# A nanobody interface with a DUF2750 domain-containing protein

A single lysine, set in a helix near two phenylalanines, dominates this site on a DUF2750 domain-containing protein from Pseudomonadota. The binder is a 113-residue nanobody, numbered sequentially rather than by an antibody scheme. All structures and binding effects described here are computed, and however reasonable they seem, none has been measured.

Target sequence: MKVNPKQIQAVLTLSPERRFEHFLKVVTDQELVWGLYHDGWAMAADDEGVPAFPLWPREEYAELNAIGEWESFTPKSISLADLMGEFLPGFQEKQMLPCIFLTPGGRGLTPTVEQLREAINAELQRY

Starting nanobody: DVQLVESGGGLVQPGGSLRLSCAASESSSSGLLSAWYRQGPGEQRELVAVIEVNGSTRYADSVKGRFTISRDNAKNMVYLLMSNLRPEDTAVYYCNRDPGSPWGQGTQVTVSS

In silico complex, binder last:
Amino acid sequence: MKVNPKQIQAVLTLSPERRFEHFLKVVTDQELVWGLYHDGWAMAADDEGVPAFPLWPREEYAELNAIGEWESFTPKSISLADLMGEFLPGFQEKQMLPCIFLTPGGRGLTPTVEQLREAINAELQRY
Amino acid sequence: DVQLVESGGGLVQPGGSLRLSCAASESSSSGLLSAWYRQGPGEQRELVAVIEVNGSTRYADSVKGRFTISRDNAKNMVYLLMSNLRPEDTAVYYCNRDPGSPWGQGTQVTVSS
């Protein structure tokens, strides 16, 4: 289901914590997450320089961040199963953090892998 | 499928310098984050240096002021210039870009008098 422009603007004004809550609900409902891809995944860093993997709950939100150095990148989906079974373990192995719902000119939350895994599992239990 | 190959390691005396290289087999994207890691004898692999998508750099405290990460997008290369090397810098050095990429063979740096 597409997100209309007014919804996009409203979500973009939410605090990072509120966008994280929205991310959890959408991702567990759709069983997909989105990154940006061009011969490799787009990666950022947190304030301390730790590599951070940007994740979005919908294609439209990932697309909004395909600007500047990421202009040539396009949204690419990751199944929730692959996130939980492949990507999260890879983040731990490579000392990377997930970066949840980054916005243009803004910030995303960078929970630990364990915090994100626990939050997703808790949300899944509500269904 | 981009493979990353590390090179440039060697045996060097304390205070010496080396430049490590990380070559990608096929990619020419300028927007990718790149990082160097190292693993010393009996130690866990640790993050050493990062060059972000926008070109900003970050370093582990143990190497600040001595190591410089840089990127040449035209050659699809990432470098780690190591100066004023110390015995504790002895390790196998690896480059990597994302959680799905396998580790390469790495390149050995040995700092010994």

The lysine, target Lys94, is surrounded by the nanobody's CDR3 and framework, while CDR2 lies along target strands bearing Ala45 and Pro51. Each trial mutates the binder and is compared with the baseline, the best design so far.

## CDR1 and the flanking contacts

The first trial changes Leu33 to Ile and Arg58 to Trp. Leu33 rests on target Met43 and Pro51, and Arg58, in CDR2, on target Glu48 and Gly49. With both in place, the binder is predicted to bind about as well, so the baseline stays. Ile33 keeps both partners, as suits a similar hydrophobic residue, while Trp58 keeps only Gly49.

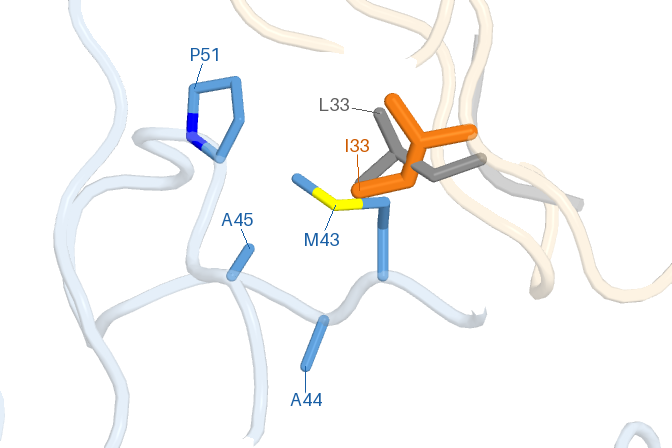
Leu33 to Ile beside target Met43 and Pro51, with the old side chain gray, the new one orange and target residues blue. Dashes in these pictures mark polar contacts in a single prediction; the text goes by what most predictions agree on, which may be fewer bonds.

Next come Leu32 to Tyr and Asp98 to Phe. Leu32 lies against target Gly40 and Phe73, while Asp98, in CDR3, touches target Trp41 and hydrogen-bonds through its backbone to Lys94. Set against the baseline, the variant shows inferior predicted binding and is dropped. No reliable pose emerges; either aromatic ring might crowd the site.

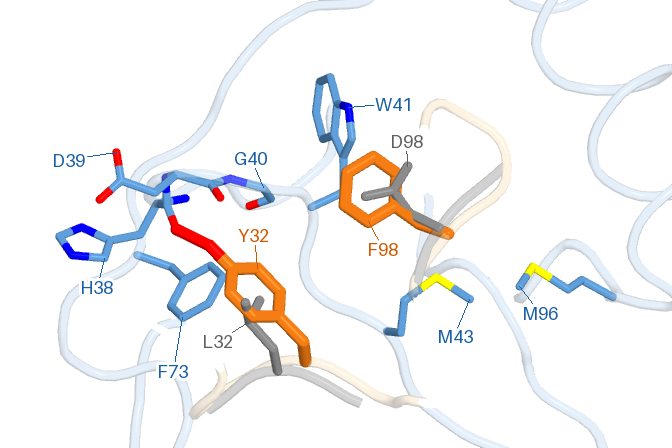
Leu32 to Tyr and Asp98 to Phe, with target Gly40, Trp41 and Phe73.

Ser29 to Gly alters a residue that only grazes target His38 and Phe73. The sequence is expected to bind with much the same tightness and is not kept. Gly29 merely brushes target Asp39, suggesting a peripheral position.

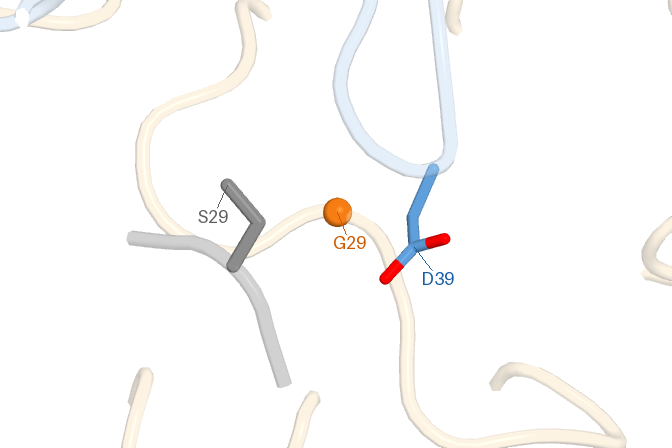
Ser29 to Gly near target Asp39, with the old binder overlaid on the new pose.

## The target strands and neighbouring loops

Glu52 to Phe replaces a CDR2 residue that contacts target Ala45. With Phe52 in place, the modelled binder binds better and becomes the baseline. The ring covers target Ala44, Ala45 and Pro51, a nonpolar surface that probably suits it better than a carboxylate. Nearby, binder Asn54 gains contact with target Glu69.

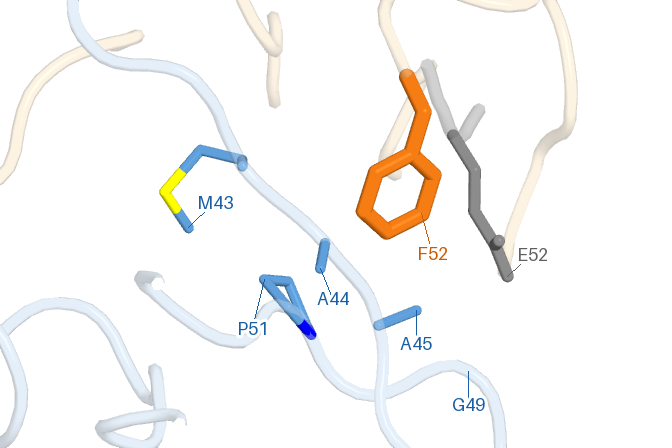
Glu52 to Phe against target Ala44, Ala45 and Pro51.

Asp98 to Ser shortens a residue whose backbone bonds to target Lys94. Predicted binding proves far inferior to the baseline's, and Asp98 stays. The complex cannot be modelled with confidence, so contacts offer no explanation; serine may alter the shape that CDR3 prefers.

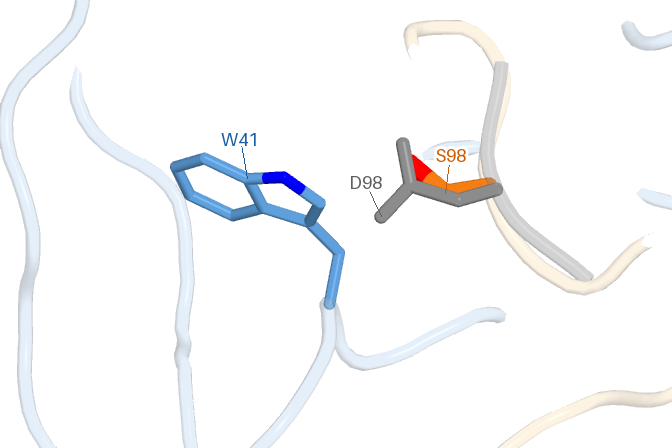
Asp98 to Ser beside target Trp41.

Leu33 to Val trims the side chain lying on target Met43. This sequence is computed to bind about as tightly, leaving the baseline unchanged. Valine still reaches Met43, which appears to be enough, although binder Phe52 loses touch with target Ala44.

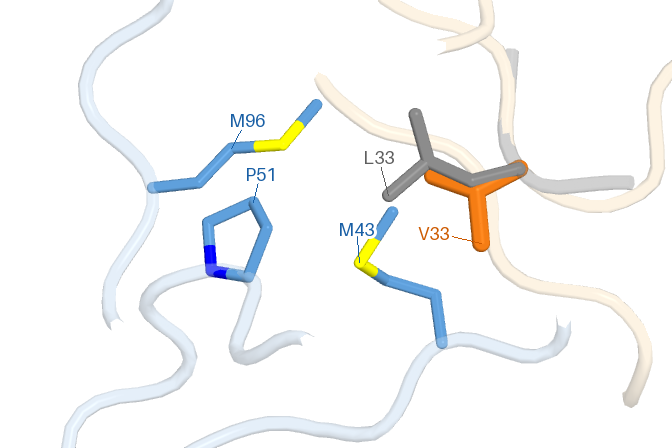
Leu33 to Val with target Met43, Pro51 and Met96.

Asn54 to Leu replaces an amide that lies against target Glu69 and hydrogen-bonds to it. With leucine there, the binder is predicted to bind far worse, and the mutation is discarded. No dependable pose is obtained. Leucine is similar in size but its side chain cannot donate a hydrogen bond, so the loss of a polar partner for Glu69 is a likely cause.

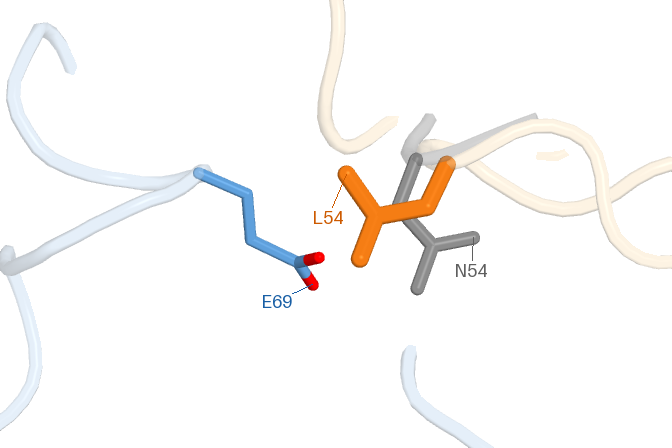
Asn54 to Leu beside target Glu69.

Leu32 to Gly removes a side chain that now sits on target Asp39 and Gly40. Against the baseline, computed binding is superior, and Gly32 is carried forward. It only skims target Gly40, Trp41 and Phe73, but binder Leu33 now reaches target Met96. Less bulk, or a more flexible backbone, may let CDR1 settle against this loop.

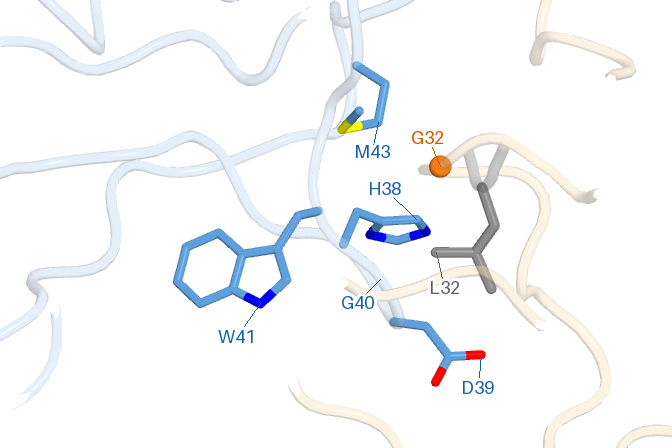
Leu32 to Gly along the target loop from His38 to Trp41.

## CDR3 and the hydrophobic surface beside it

The next trial pairs Asp98 to Gly with Ser101 to Thr. Both original residues bond to target Lys94 through their backbones, and Asp98 also touches target Trp41. The sequence is predicted to bind more tightly and becomes the baseline. Both backbone bonds persist, while the Trp41 contact and the bond from binder Pro99 to Lys94 disappear. These contacts do not explain the gain, and neither mutation can be credited alone. Glycine may allow a loop shape that serine does not.

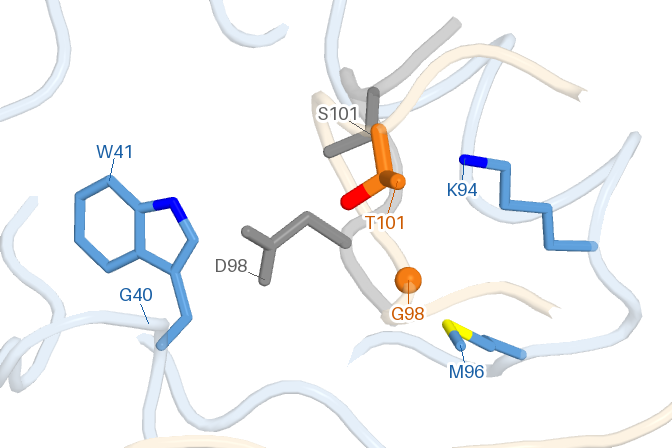
Asp98 to Gly and Ser101 to Thr, with target Trp41, Lys94 and Met96.

Val50 to Ile and Phe52 to Met alter two residues that share target Pro51, with Phe52 also covering Ala45. Together they leave the binder with far worse predicted binding and are rejected. Ile50 stays on Pro51, but Met52 shifts to target Met43 and Ala44. Binder Leu33 also loses Pro51, and binder Leu47 loses its backbone bond to target Gln95. Shape, as well as hydrophobicity, seems to matter here.

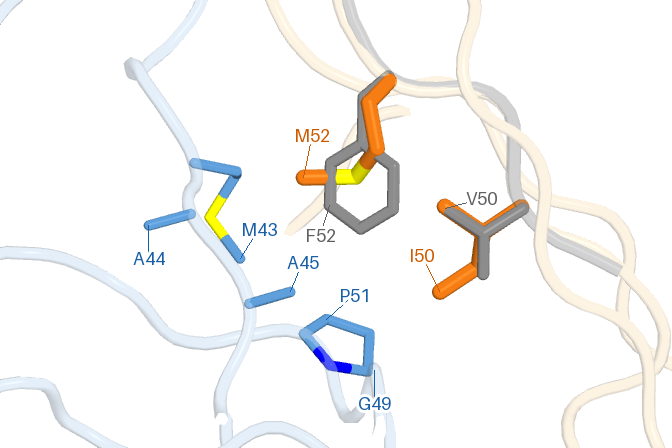
Val50 to Ile and Phe52 to Met, with target Met43, Ala44, Ala45 and Pro51.

Leu33 to Phe enlarges the residue touching target Met43, Pro51 and Met96. Modelled binding is practically indistinguishable from the baseline's, so leucine remains. The ring keeps the same partners, while binder Val50 loses Pro51. Position 33 apparently accepts hydrophobic side chains of varied size.

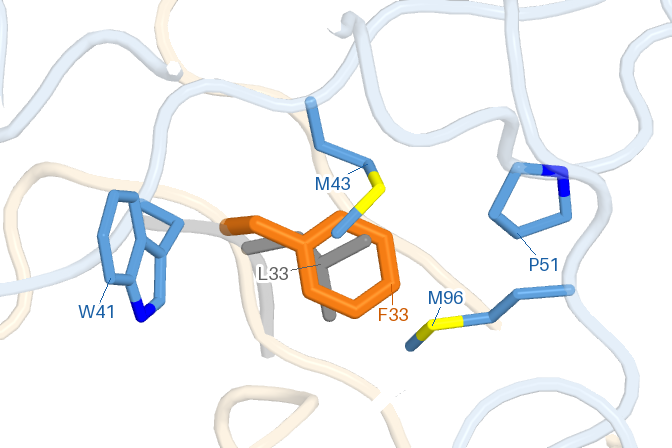
Leu33 to Phe among target Met43, Pro51 and Met96.

## Polar contacts and the rim of the site

Arg58 to Leu is combined with Asn96 to Gly. In this baseline, Arg58 hydrogen-bonds to the backbone of target Glu48 and Gly49 and lies on Gly49 and Val50, while Asn96 touches and bonds to target Lys94. The sequence is expected to bind far more loosely and is set aside. Its pose is uncertain. Both mutations remove hydrogen-bonding side chains, and either could be responsible.

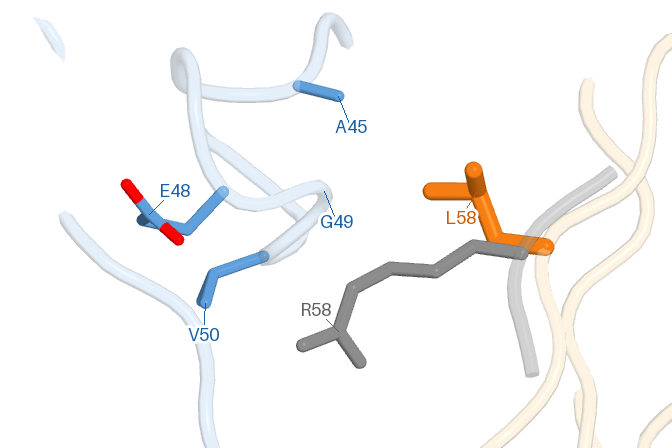
Arg58 to Leu near target Glu48, Gly49 and Val50.

Gly31 to Thr and Gly32 to Leu add side chains to CDR1. Gly31 makes a backbone-to-backbone hydrogen bond with target Asp39, and Gly32 lightly touches Asp39, Gly40 and Trp41. With this pair, the binder is computed to bind far worse, so both glycines stay. Thr31 lacks the bond and only grazes target His38 and Phe73, while Leu32 rests on Gly40 and Phe73. The added bulk may displace the loop.

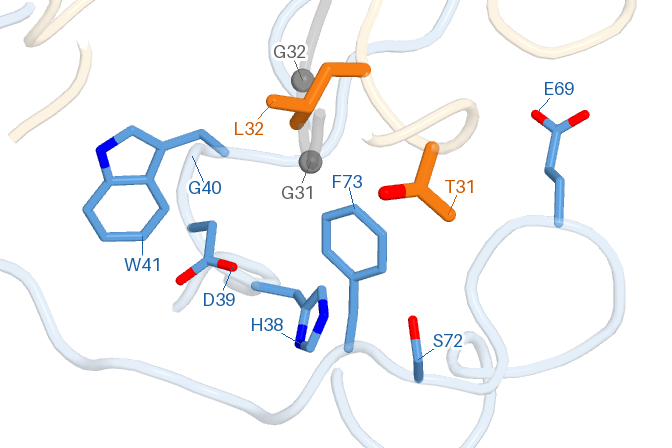
Gly31 to Thr and Gly32 to Leu, with target His38, Asp39, Gly40 and Phe73.

Arg58 to Asn accompanies Gly100 to Ile. Arg58 bonds to the backbone of target Glu48 and Gly49, whereas Gly100 scarcely meets target Lys94. Compared with the baseline, the variant has superior predicted binding and replaces it. Asn58 preserves the bonds with a shorter side chain, and Ile100 reaches target Glu86 and Phe87. Binder Pro99 regains its bond to Lys94 as Asn96 loses its own. The new packing on the helix is an attractive explanation, but neither mutation is tested alone.

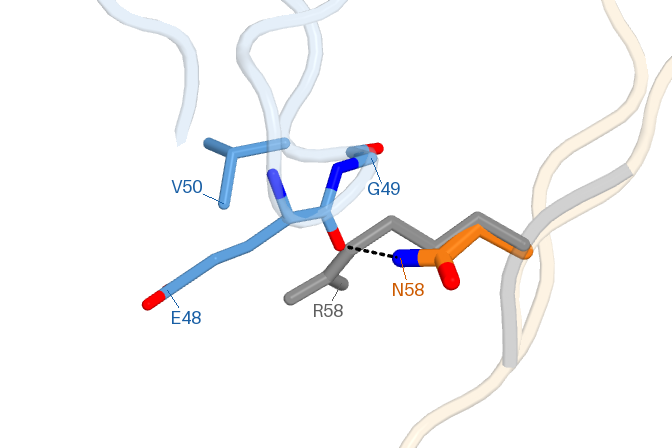
Arg58 to Asn beside target Glu48, Gly49 and Val50.

Gly31 to Ala adds a methyl group to the residue bonded to the backbone of target Asp39. The sequence is predicted to bind with roughly unchanged tightness and is not adopted. Ala31 gives up that bond but leans on target His38 and Phe73, which may compensate.

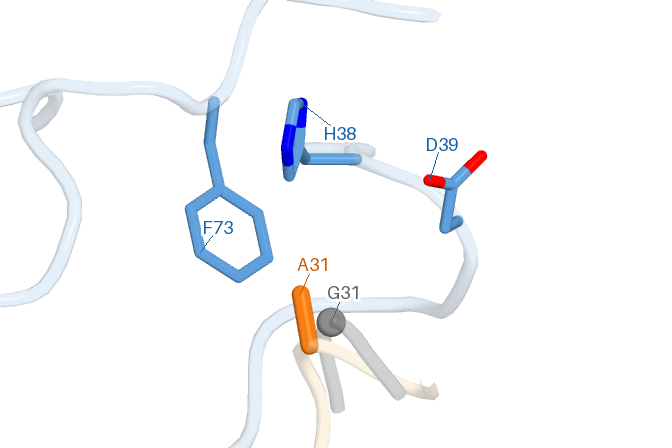
Gly31 to Ala with target His38, Asp39 and Phe73.

Gly32 to Leu and Asn58 to Arg restore two starting residues. Gly32 skims the target loop from His38 to Trp41, and Asn58 bonds to the backbone of target Glu48 and Gly49. With both reversions, the modelled binder binds worse, and the baseline stands. Leu32 presses on Asp39 and Gly40, binder Gly31 loses its bond to Asp39, and Arg58 touches Gly49 without bonding. Binder Phe52 also leaves target Met43. The result fits a preference for glycine at 32, though position 58 may contribute.

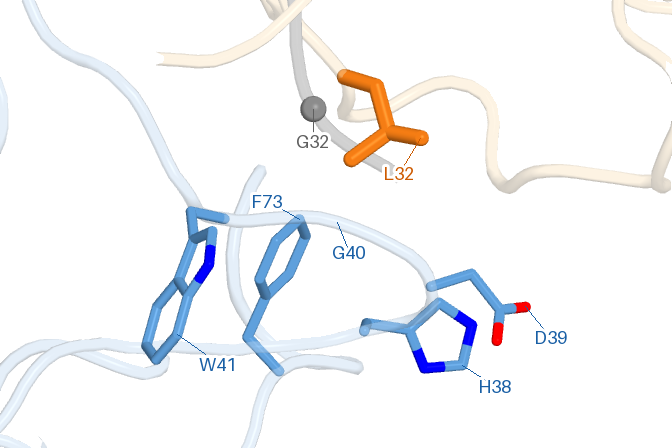
Gly32 to Leu with target His38, Asp39, Gly40 and Trp41.

## What the target wants from a binder

The best design carries Leu32 to Gly, Glu52 to Phe, Arg58 to Asn, Asp98 to Gly, Gly100 to Ile and Ser101 to Thr. It is predicted to bind far better than the starting nanobody, with a confidently modelled interface.

Final nanobody: DVQLVESGGGLVQPGGSLRLSCAASESSSSGGLSAWYRQGPGEQRELVAVIFVNGSTNYADSVKGRFTISRDNAKNMVYLLMSNLRPEDTAVYYCNRGPITPWGQGTQVTVSS

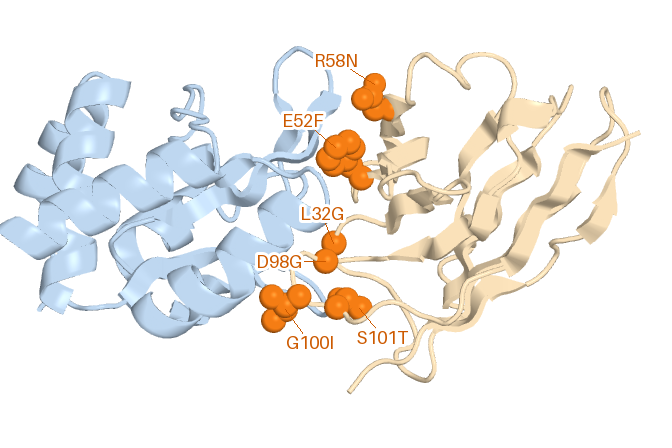
The final complex, with the target pale blue, the binder pale orange and side chains that differ from the start as orange spheres.

The predictions favor a CDR3 whose backbone bonds to target Lys94 at positions 98, 99 and 101, with Pro99 nestled among target Phe53, Phe87, Gly90, Phe91 and Met96, and a hydrophobic Ile100 on the helix. Framework Tyr37, Arg45, Leu47 and Trp103 hold target Glu93 to Gln95, although neither they nor Pro99 are varied.

Elsewhere, the models favor an aromatic ring at binder position 52 over target Ala45 and Pro51, a hydrophobic residue at 33, and a hydrogen-bond donor at 54 facing target Glu69. Asn58 suits the target backbone at Glu48 and Gly49, and CDR1 fares best with glycine at 32 and a small residue at 31.

The predictions argue against bulk at 32, leucine at 54 and serine at 98. They also disfavor Ile50 with Met52 and Leu58 with Gly96, though these are known only as pairs.